# Reshaping a nanobody against a DUF1653 protein

The target was a DUF1653 domain-containing protein from Faecalibaculum rodentium, possibly a single domain of it: MKRELHVGRGYKHFCGKTYIPQKVVRNADNPEQLMVVYCYPNAGEWWVRSLDEFMSEVDHDKYPYVKQKYRFECAEDEEQE

The starting binder was a nanobody: QVQLVESGGGLVQAGDSLRLSCAASGRISSDYVIAWFRQAPGKEREFVAAIDLGDGKLYYADSVRGRFTISKDNAKNTVNLRMNSLKSEDTAIYYCAAINLKGGYEDERDYGAEYWGQGTQVTVSS

Computed backbone of the complex, before any changes:
């Protein structure tokens, strides 16, 4: 049940792209909130999202056509395959 | 480039039926999910129904299950939404989307949609 973030590993977002978390940082405006800085390699695409949201499940009420369980999936998260 | 065009919207009374159609001006491969979304004023766009063109699976929001039916008309190259037992809560702009989950960017506000139609208004008076 508990998932661990693996910095440097590929995570497939449910919209199809694979991103690589680079760092976990604090939100200076709310320091109790951890954030994940992640990128899409070779394209210079950089994102930030809270750690809780990065590790969360897909909202299948909002996206019922999505088959992926987690918003971002690493190969080590998909043991039941 | 693909353009999606919705048709069939209008003003109806509660309990009535409507049929929406989504026509594509170009080829849509079996890699796509074709979905209907709707957006009422002041609210977020929400999922209504979808058909996965690859495996034929159908998806419905709980609020429309049993009342709405999505289907593909291969002869006309359209995806249709038959809406029965309409309620005032169904009032919204209805959008057709072509969703490709193999290359979208991370912004989830696009629902993975590569193409969107312009929308058709459905108004249900009580």
């Amino acid at each position: 049940m508990k998932r661990e973030l693996h910095v440097g590993r590929g995570y497939k977002h449910f919209c199809g792209k694979t991103y690589i978390p680079q760092k976990v940082v604090r939100n200076a405006d709310n320091p109790e909130q951890l954030m994940v800085v992640y990128c899409y390699p070779n394209a210079g695409e950089w994102w930030v999202r809270s750690l809780d949201e990065f590790m969360s499940e897909v909202d299948h009420d909002k996206y019922p056509y999505v088959k992926q369980k987690y918003r971002f999936e690493c190969a080590e998260d998909e043991e039941q395959e | 480039q693909v353009q999606l065009v919705e048709s069939g919207g209008g003003l109806v009374q509660a309990g009535d039926s409507l049929r929406l159609s989504c026509a594509a001006s170009g080829r849509i491969s079996s890699d796509y999910v074709i979905a209907w979304f709707r957006q009422a004023p002041g609210k977020e766009r929400e999922f209504v129904a979808a058909i996965d063109l690859g495996d034929g699976k159908l998806y419905y929001a709980d609020s429309v299950r049993g009342r709405f039916t999505i289907s593909k008309d291969n002869a006309k190259n359209t995806v249709n939404l038959r809406m029965n037992s309409l309620k005032s809560e169904d009032t919204a702009i209805y959008y057709c989307a072509a969703i490709n989950l193999k290359g979208g960017y991370e912004d989830e506000r696009d629902y993975g949609a590569e193409y969107w139609g312009q929308g058709t208004q459905v108004t249900v008076s009580s």

Numbering runs sequentially along each chain, without an antibody scheme. All structures and outcomes here are model predictions, plausible but untested by experiment.

The site combined target strand residues, including His13 and Tyr19, with loops carrying Phe14, Cys15 and the stretch from Lys62 to Lys67. At the start, the nanobody's Val33, Phe37, Phe47, Tyr59 and Ile99 surrounded target Tyr65. Its Asp52 and Asp55 paired with target Lys67, while CDR3 reached across to target His13 and Arg71.

Each mutant was compared with the parent, meaning the best design up to that point. Swapped residues always belong to the nanobody.

## Aspartate 107 to serine

With serine at this CDR3 position, the mutant was a better predicted binder. Asp107 had made no lasting contact, whereas Ser107 rested against target Cys15. A small, neutral side chain probably sat there more easily than a carboxylate, which is costly to strip of water. This mutant became the parent.

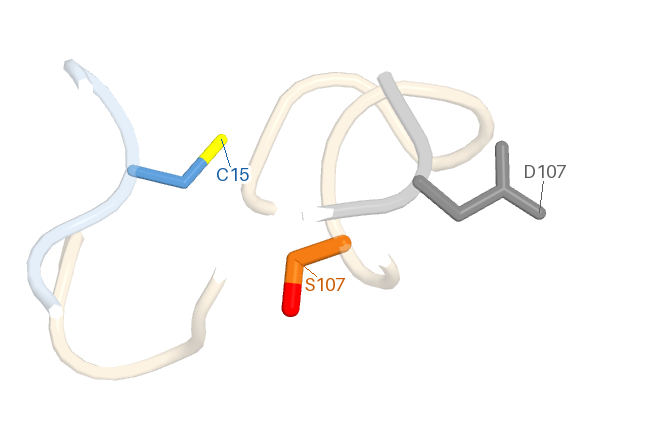
Aspartate 107 to serine near target Cys15, with the old binder overlaid on the new pose, the old side chain gray, the new one orange and the target blue. Here and below, any dashes link polar atoms that lie close in one sampled model; some don't hold up in repeat predictions, and the text doesn't count them.

## Tyrosine 105 to glutamate

Glutamate at CDR3 position 105 gave a far better predicted binder. The tyrosine had leaned on target His13 and Trp47 and hydrogen-bonded to Arg49. Glu105 kept those neighbors and a backbone hydrogen bond to target Tyr19, but formed a salt bridge with Arg49. It also nestled against target Tyr19 and Tyr38, hydrogen-bonding to the latter. The aromatic pocket apparently suited an acid because it offered both a positive charge and a hydrogen-bond donor. The swap was carried forward.

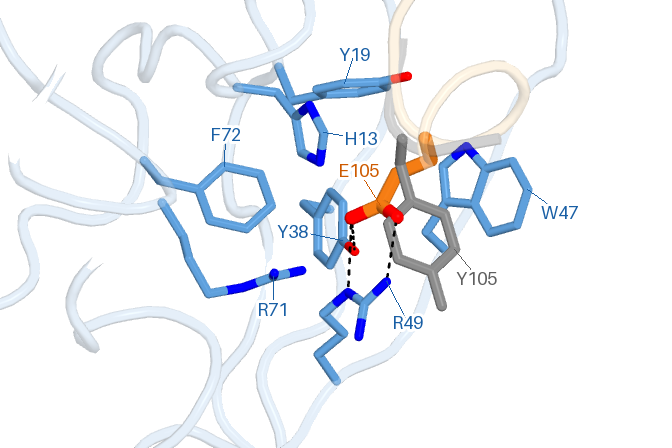
Tyrosine 105 to glutamate among target His13, Tyr19, Tyr38, Trp47 and Arg49.

## Leucine 101 to lysine

Lysine at CDR3 position 101 made the mutant a much poorer predicted binder. Leu101 had lain against target Cys15 and Val66, but lysine only grazed Cys15 and Gly16. The neighboring Lys102 also lost its backbone hydrogen bond to target Cys15. A positive charge may have been hard to accommodate here, and the parent stayed.

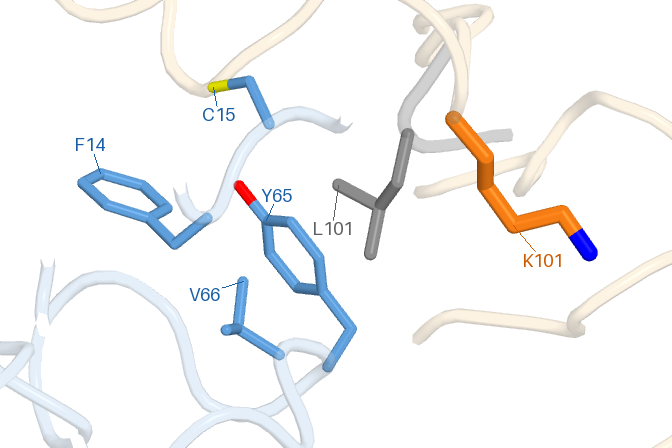
Leucine 101 to lysine beside target Cys15 and Val66.

## Lysine 102 to threonine and glycine 104 to proline

Together, these CDR3 swaps produced a far poorer predicted binder. Thr102 drifted off the target, and Pro104 only brushed target Lys17 and Tyr40. Backbone hydrogen bonds from positions 102 and 103 to target Cys15 and Lys17 disappeared, as did Glu105's contact with target His13. Proline's rigid ring could have distorted the loop, though threonine may have contributed. Neither was kept.

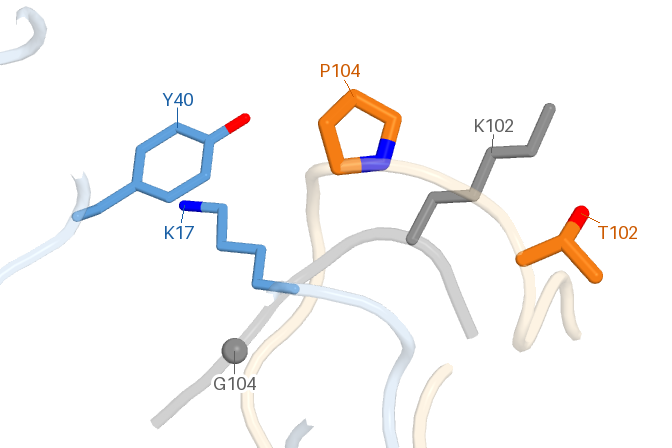
Glycine 104 to proline and lysine 102 to threonine near target Lys17 and Tyr40, with the old binder overlaid on the new pose.

## Glycine 103 to isoleucine

The Ile103 mutant was a much poorer predicted binder and was dropped. Gly103 had hydrogen-bonded to the backbone of target Cys15 and Lys17, while isoleucine found no stable contact. Lys102 and Glu105 lost their backbone bonds to target Cys15 and Tyr19, respectively. This stretch of CDR3 probably needed a close approach or a backbone shape that glycine allows.

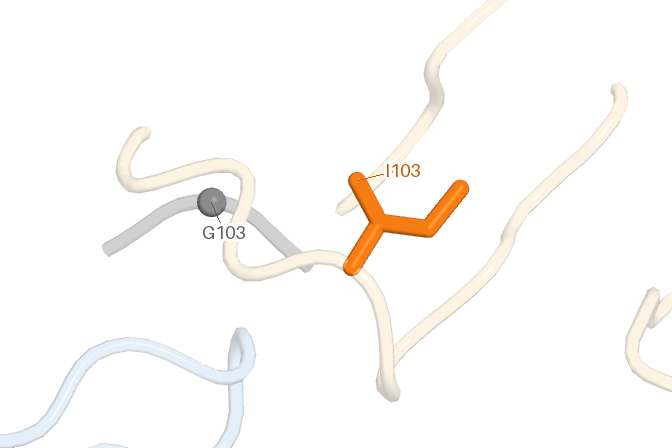
Glycine 103 to isoleucine, with the old binder overlaid on the new pose and no target residue near enough to draw.

## Glutamate 108 to aspartate and glycine 112 to tyrosine

A far poorer predicted binder resulted from this CDR3 pair, and its position on the target was uncertain. In the parent, Glu108 had hydrogen-bonded to target His13 and formed salt bridges with Arg49 and Arg71, while Gly112 skimmed Cys15. Aspartate might have fallen short of those partners, or tyrosine might have crowded the loop. Both were discarded.

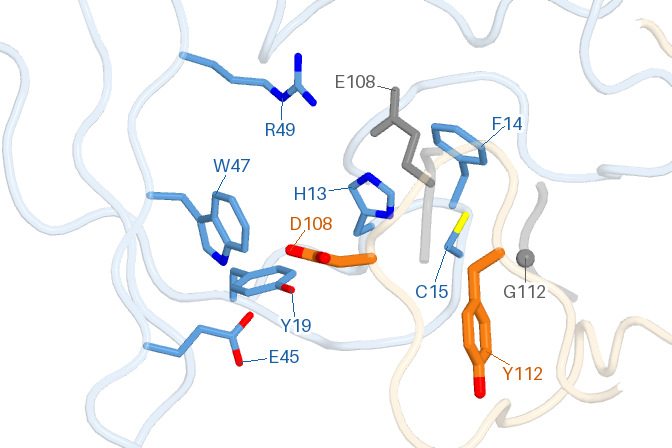
Glutamate 108 to aspartate and glycine 112 to tyrosine, overlaid on the parent's pose near target His13, Phe14, Cys15 and Arg49.

## Leucine 101 to tyrosine and tyrosine 111 to asparagine

This mutant was about as good a predicted binder as the parent, which remained in place. Tyr101 stayed against target Cys15 and traded contact with Val66 for a hydrogen bond to the Tyr65 backbone. Asn111, also in CDR3, gave up the ring's contacts with target Lys62 and Tyr63 but kept its backbone bond to Tyr65. Gains elsewhere, including Ala50 against target Tyr65, may have balanced the losses.

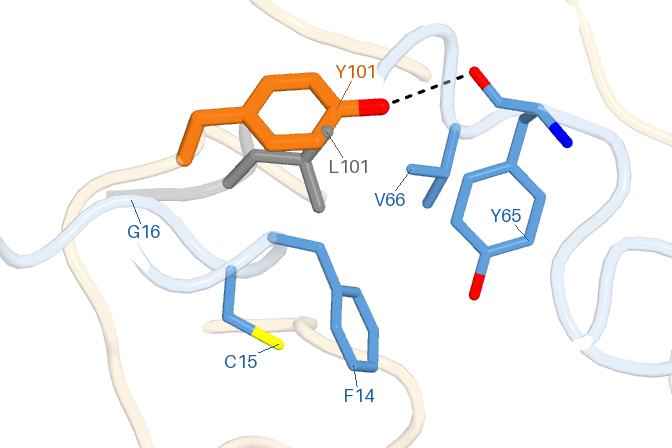
Leucine 101 to tyrosine beside target Cys15, Tyr65 and Val66.

## Glutamate 105 to tryptophan and tyrosine 111 to arginine

These swaps left a much poorer predicted binder that could not be placed reliably, and both were dropped. Tryptophan could not reproduce Glu105's salt bridge to target Arg49, and arginine put a positive charge where Tyr111 had met target Lys62. Either could have been responsible, although the earlier comparison at 105 had also favored the acid over a ring.

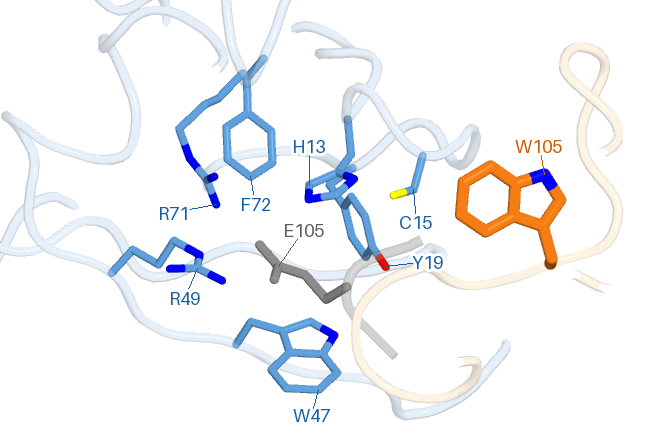
Glutamate 105 to tryptophan, overlaid on the parent's pose near target His13, Tyr19, Trp47 and Arg49.

## Aspartate 55 to tyrosine

Tyrosine at this CDR2 position yielded neither a better nor a poorer predicted binder. Asp55's salt bridge to target Lys67 gave way to a glancing contact, and Asp52 lost its bridge too. These charge pairs seemed to add little, as is common when water competes for them. The parent kept Asp55.

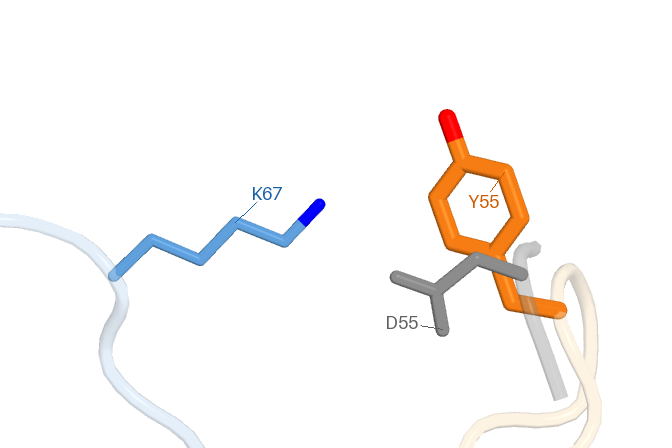
Aspartate 55 to tyrosine next to target Lys67.

## Aspartate 55 to alanine

With alanine there, the mutant was again a comparable predicted binder, and the parent was unchanged. Ala55 made no lasting contact, and the Asp52 bridge to target Lys67 also broke. Similar results from a large and a small side chain suggested that this position carried little of the interface.

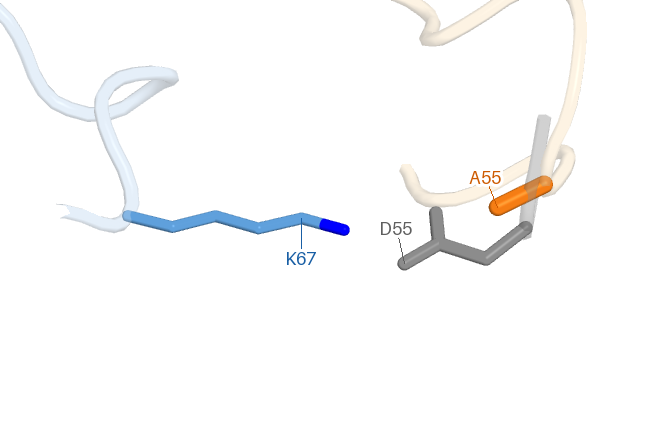
Aspartate 55 to alanine next to target Lys67.

## Glycine 103 to tyrosine

Placing tyrosine at 103 led to a far poorer predicted binder. It only skimmed target Cys15, Gly16 and Lys17, and Gly104 took over the backbone bonds that Gly103 had made. Leu101 and Lys102 came away from target Cys15, and Glu105 from His13. As with isoleucine, a bulky side chain appeared to displace the loop, so glycine stayed.

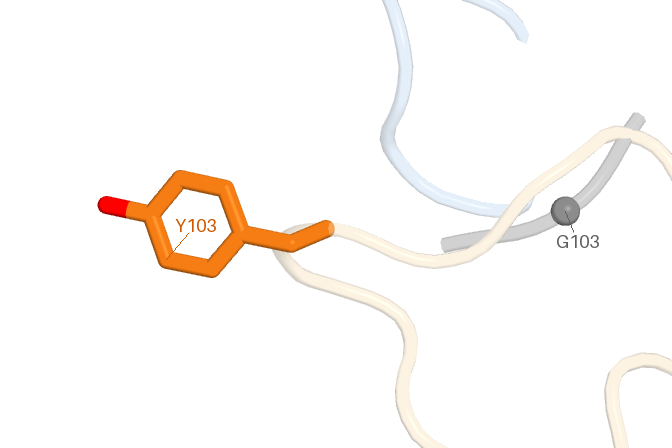
Glycine 103 to tyrosine, with the old binder overlaid on the new pose and no target residue within drawing range.

## Leucine 101 to asparagine and lysine 102 to serine

As a predicted binder, this double mutant roughly matched the parent and did not replace it. Both new residues touched the target only lightly around Cys15 and Lys17, giving up leucine's contact with Val66 and the backbone bond from 102. Gly103 gained a backbone bond to target Gly16, and Ser107 settled against Cys15, perhaps compensating. Position 101 evidently did not have to be hydrophobic in this setting.

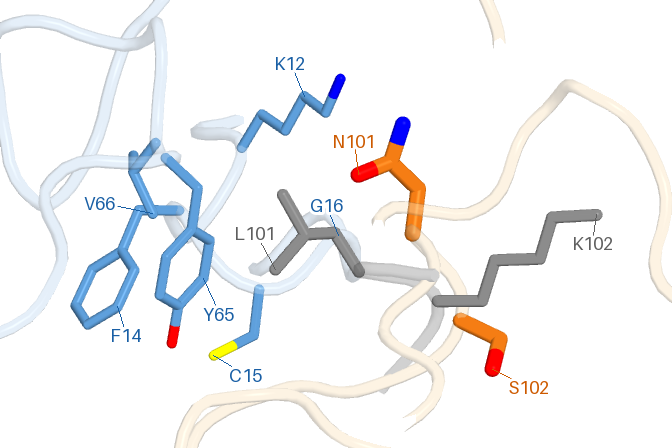
Leucine 101 to asparagine and lysine 102 to serine near target Lys12, Cys15, Gly16 and Val66.

## Isoleucine 99 to threonine and glycine 104 to serine

The mutant carrying both CDR3 swaps was a much poorer predicted binder and was set aside. Thr99 scarcely reached target Tyr65, which isoleucine had pressed against, and Ser104 made only light contacts, as glycine had. Leu101, Gly103 and Glu105 lost their holds on target Cys15, Lys17 and Tyr38, respectively. Thinner hydrophobic cover, a disturbed loop or both could explain the decline.

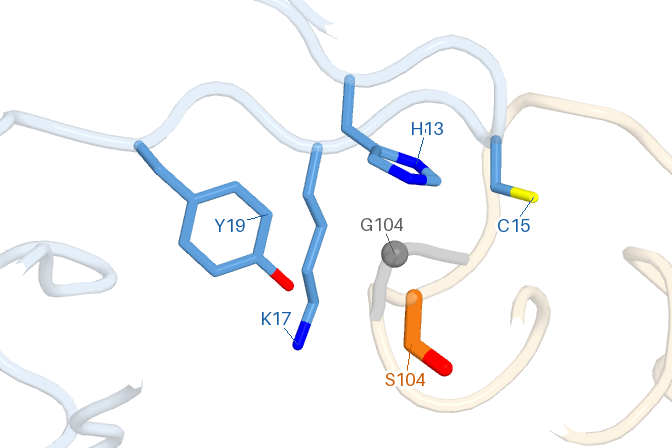
Glycine 104 to serine near target His13, Cys15, Lys17 and Tyr19.

## Glycine 112 to aspartate

Aspartate at 112 was enough to make a far poorer predicted binder, with no dependable placement on the target. Gly112 had only grazed target Cys15, so lost contacts did not explain this. Given the earlier mutant containing Tyr112, CDR3 may have needed glycine's small size or flexibility here. Glycine was retained.

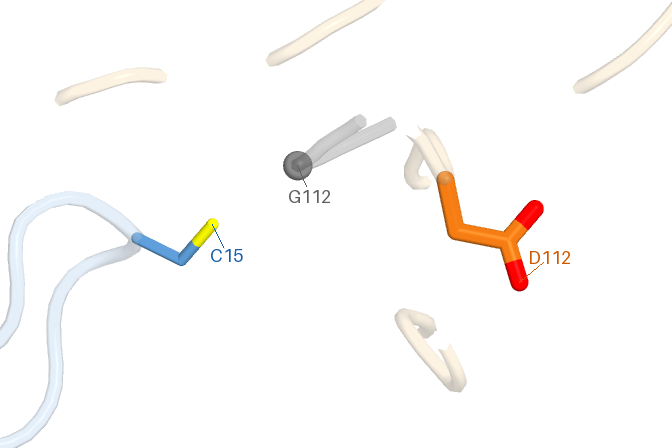
Glycine 112 to aspartate, overlaid on the parent's pose near target Cys15.

## Valine 33 to leucine and glutamate 108 to isoleucine

This combination was a much poorer predicted binder and went no further. Leu33, in CDR1, still met target Tyr65. Ile108 remained against target His13 and Phe14 but lost the hydrogen bond to His13 and the salt bridges to Arg49 and Arg71. Removing those polar links was a plausible cause. However, framework Phe37 also left target Tyr65 and the CDR2 bridges to Lys67 broke, so leucine may have shared the blame.

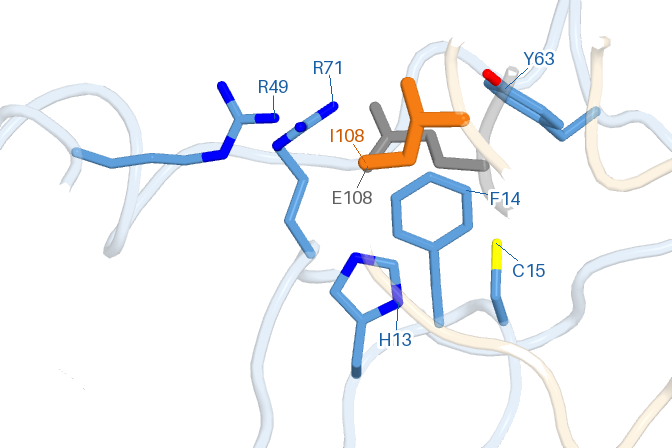
Glutamate 108 to isoleucine among target His13, Phe14, Arg49 and Arg71.

## Leucine 101 to valine and glycine 103 to tyrosine

Here the mutant was a far poorer predicted binder, too uncertainly positioned for its contacts to be read. The swaps affected Leu101's seat on target Cys15 and Val66 and Gly103's backbone pairing. Tyr103 had already been damaging alone, so little could be inferred about valine. The parent stood.

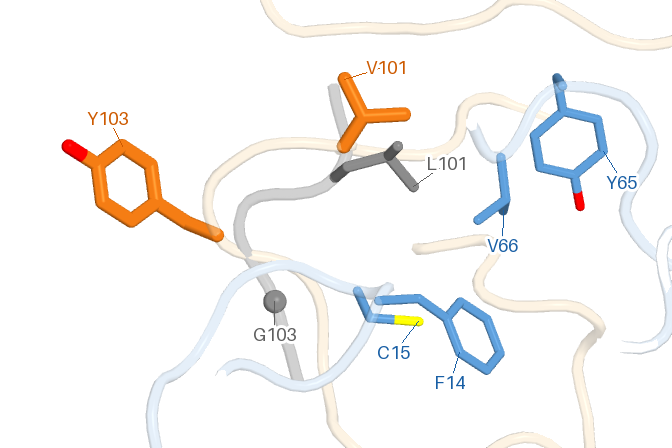
Leucine 101 to valine and glycine 103 to tyrosine near target Phe14, Cys15, Tyr65 and Val66.

## Lysine 102 to methionine

Methionine at 102 gave an essentially equivalent predicted binder and was not adopted. Like lysine, it bonded backbone to backbone with target Cys15. The main chain seemed to do the work here, with no need for the positive charge.

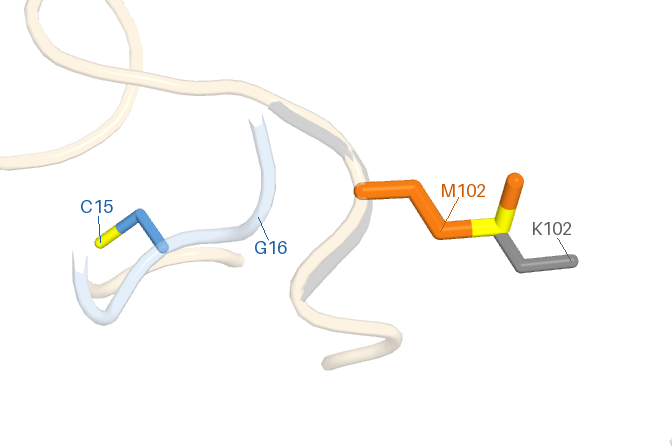
Lysine 102 to methionine beside target Cys15 and Gly16.

## Glutamate 106 to tyrosine and tyrosine 111 to asparagine

These CDR3 swaps together made a better predicted binder, and both were kept. In the parent, Glu106 had formed a salt bridge with target Lys17 but sat near the like-charged Glu45. Tyr106 instead lay against target Glu45 and Trp47, plausibly replacing repulsion with a snug aromatic contact. Asn111 let go of target Lys62 while keeping contact with Tyr63 and the backbone bond to Tyr65. The loop's backbone pairing also shifted from target Lys17 toward Cys15 and Gly16. Neither swap was tried alone, so the credit belonged to the pair.

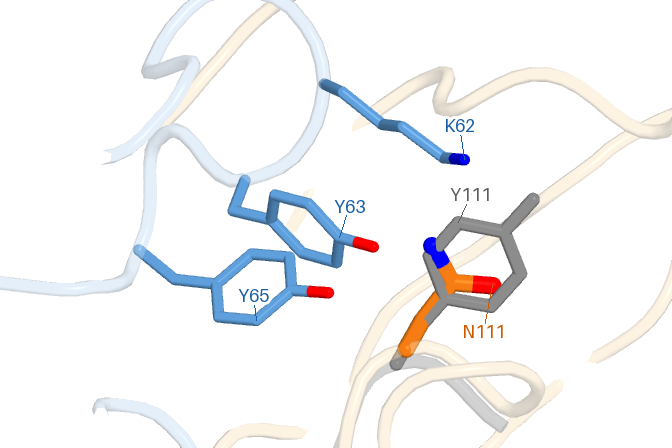
Tyrosine 111 to asparagine beside target Lys62, Tyr63 and Tyr65.

## What this target wants

The best design combined Glu105, Tyr106, Ser107 and Asn111. It was a far better predicted binder than the starting nanobody, with a confidently modelled interface.

Its sequence was: QVQLVESGGGLVQAGDSLRLSCAASGRISSDYVIAWFRQAPGKEREFVAAIDLGDGKLYYADSVRGRFTISKDNAKNTVNLRMNSLKSEDTAIYYCAAINLKGGEYSERDNGAEYWGQGTQVTVSS

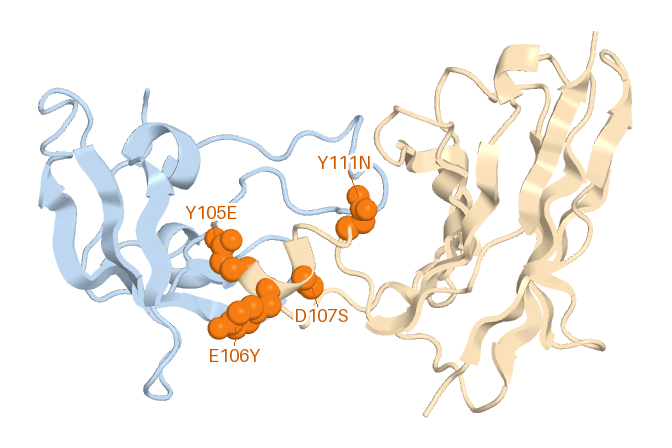
The final complex, with the target pale blue, the binder pale orange and side chains that differ from the start as orange spheres.

The predictions favored glutamate at binder position 105, facing target Tyr38 and Arg49. They also supported keeping Glu108 beside target His13, Arg49 and Arg71, although it was only changed in pairs. Around target Tyr65, the best design retained hydrophobic cover from Val33, Phe37, Phe47, Tyr59 and Ile99.

Along target Cys15 and Gly16, the models favored close backbone pairing by binder residues 101 to 104. Glycine was preferred at 103 and 112, and less certainly at 104. Small, neutral serine suited 107, and Tyr106 helped in combination with Asn111. Positions 55 and 102 were more forgiving.

The changes to avoid, by these predictions, were lysine at 101, bulky or charged replacements for those glycines, and loss of the glutamates facing the target's arginines.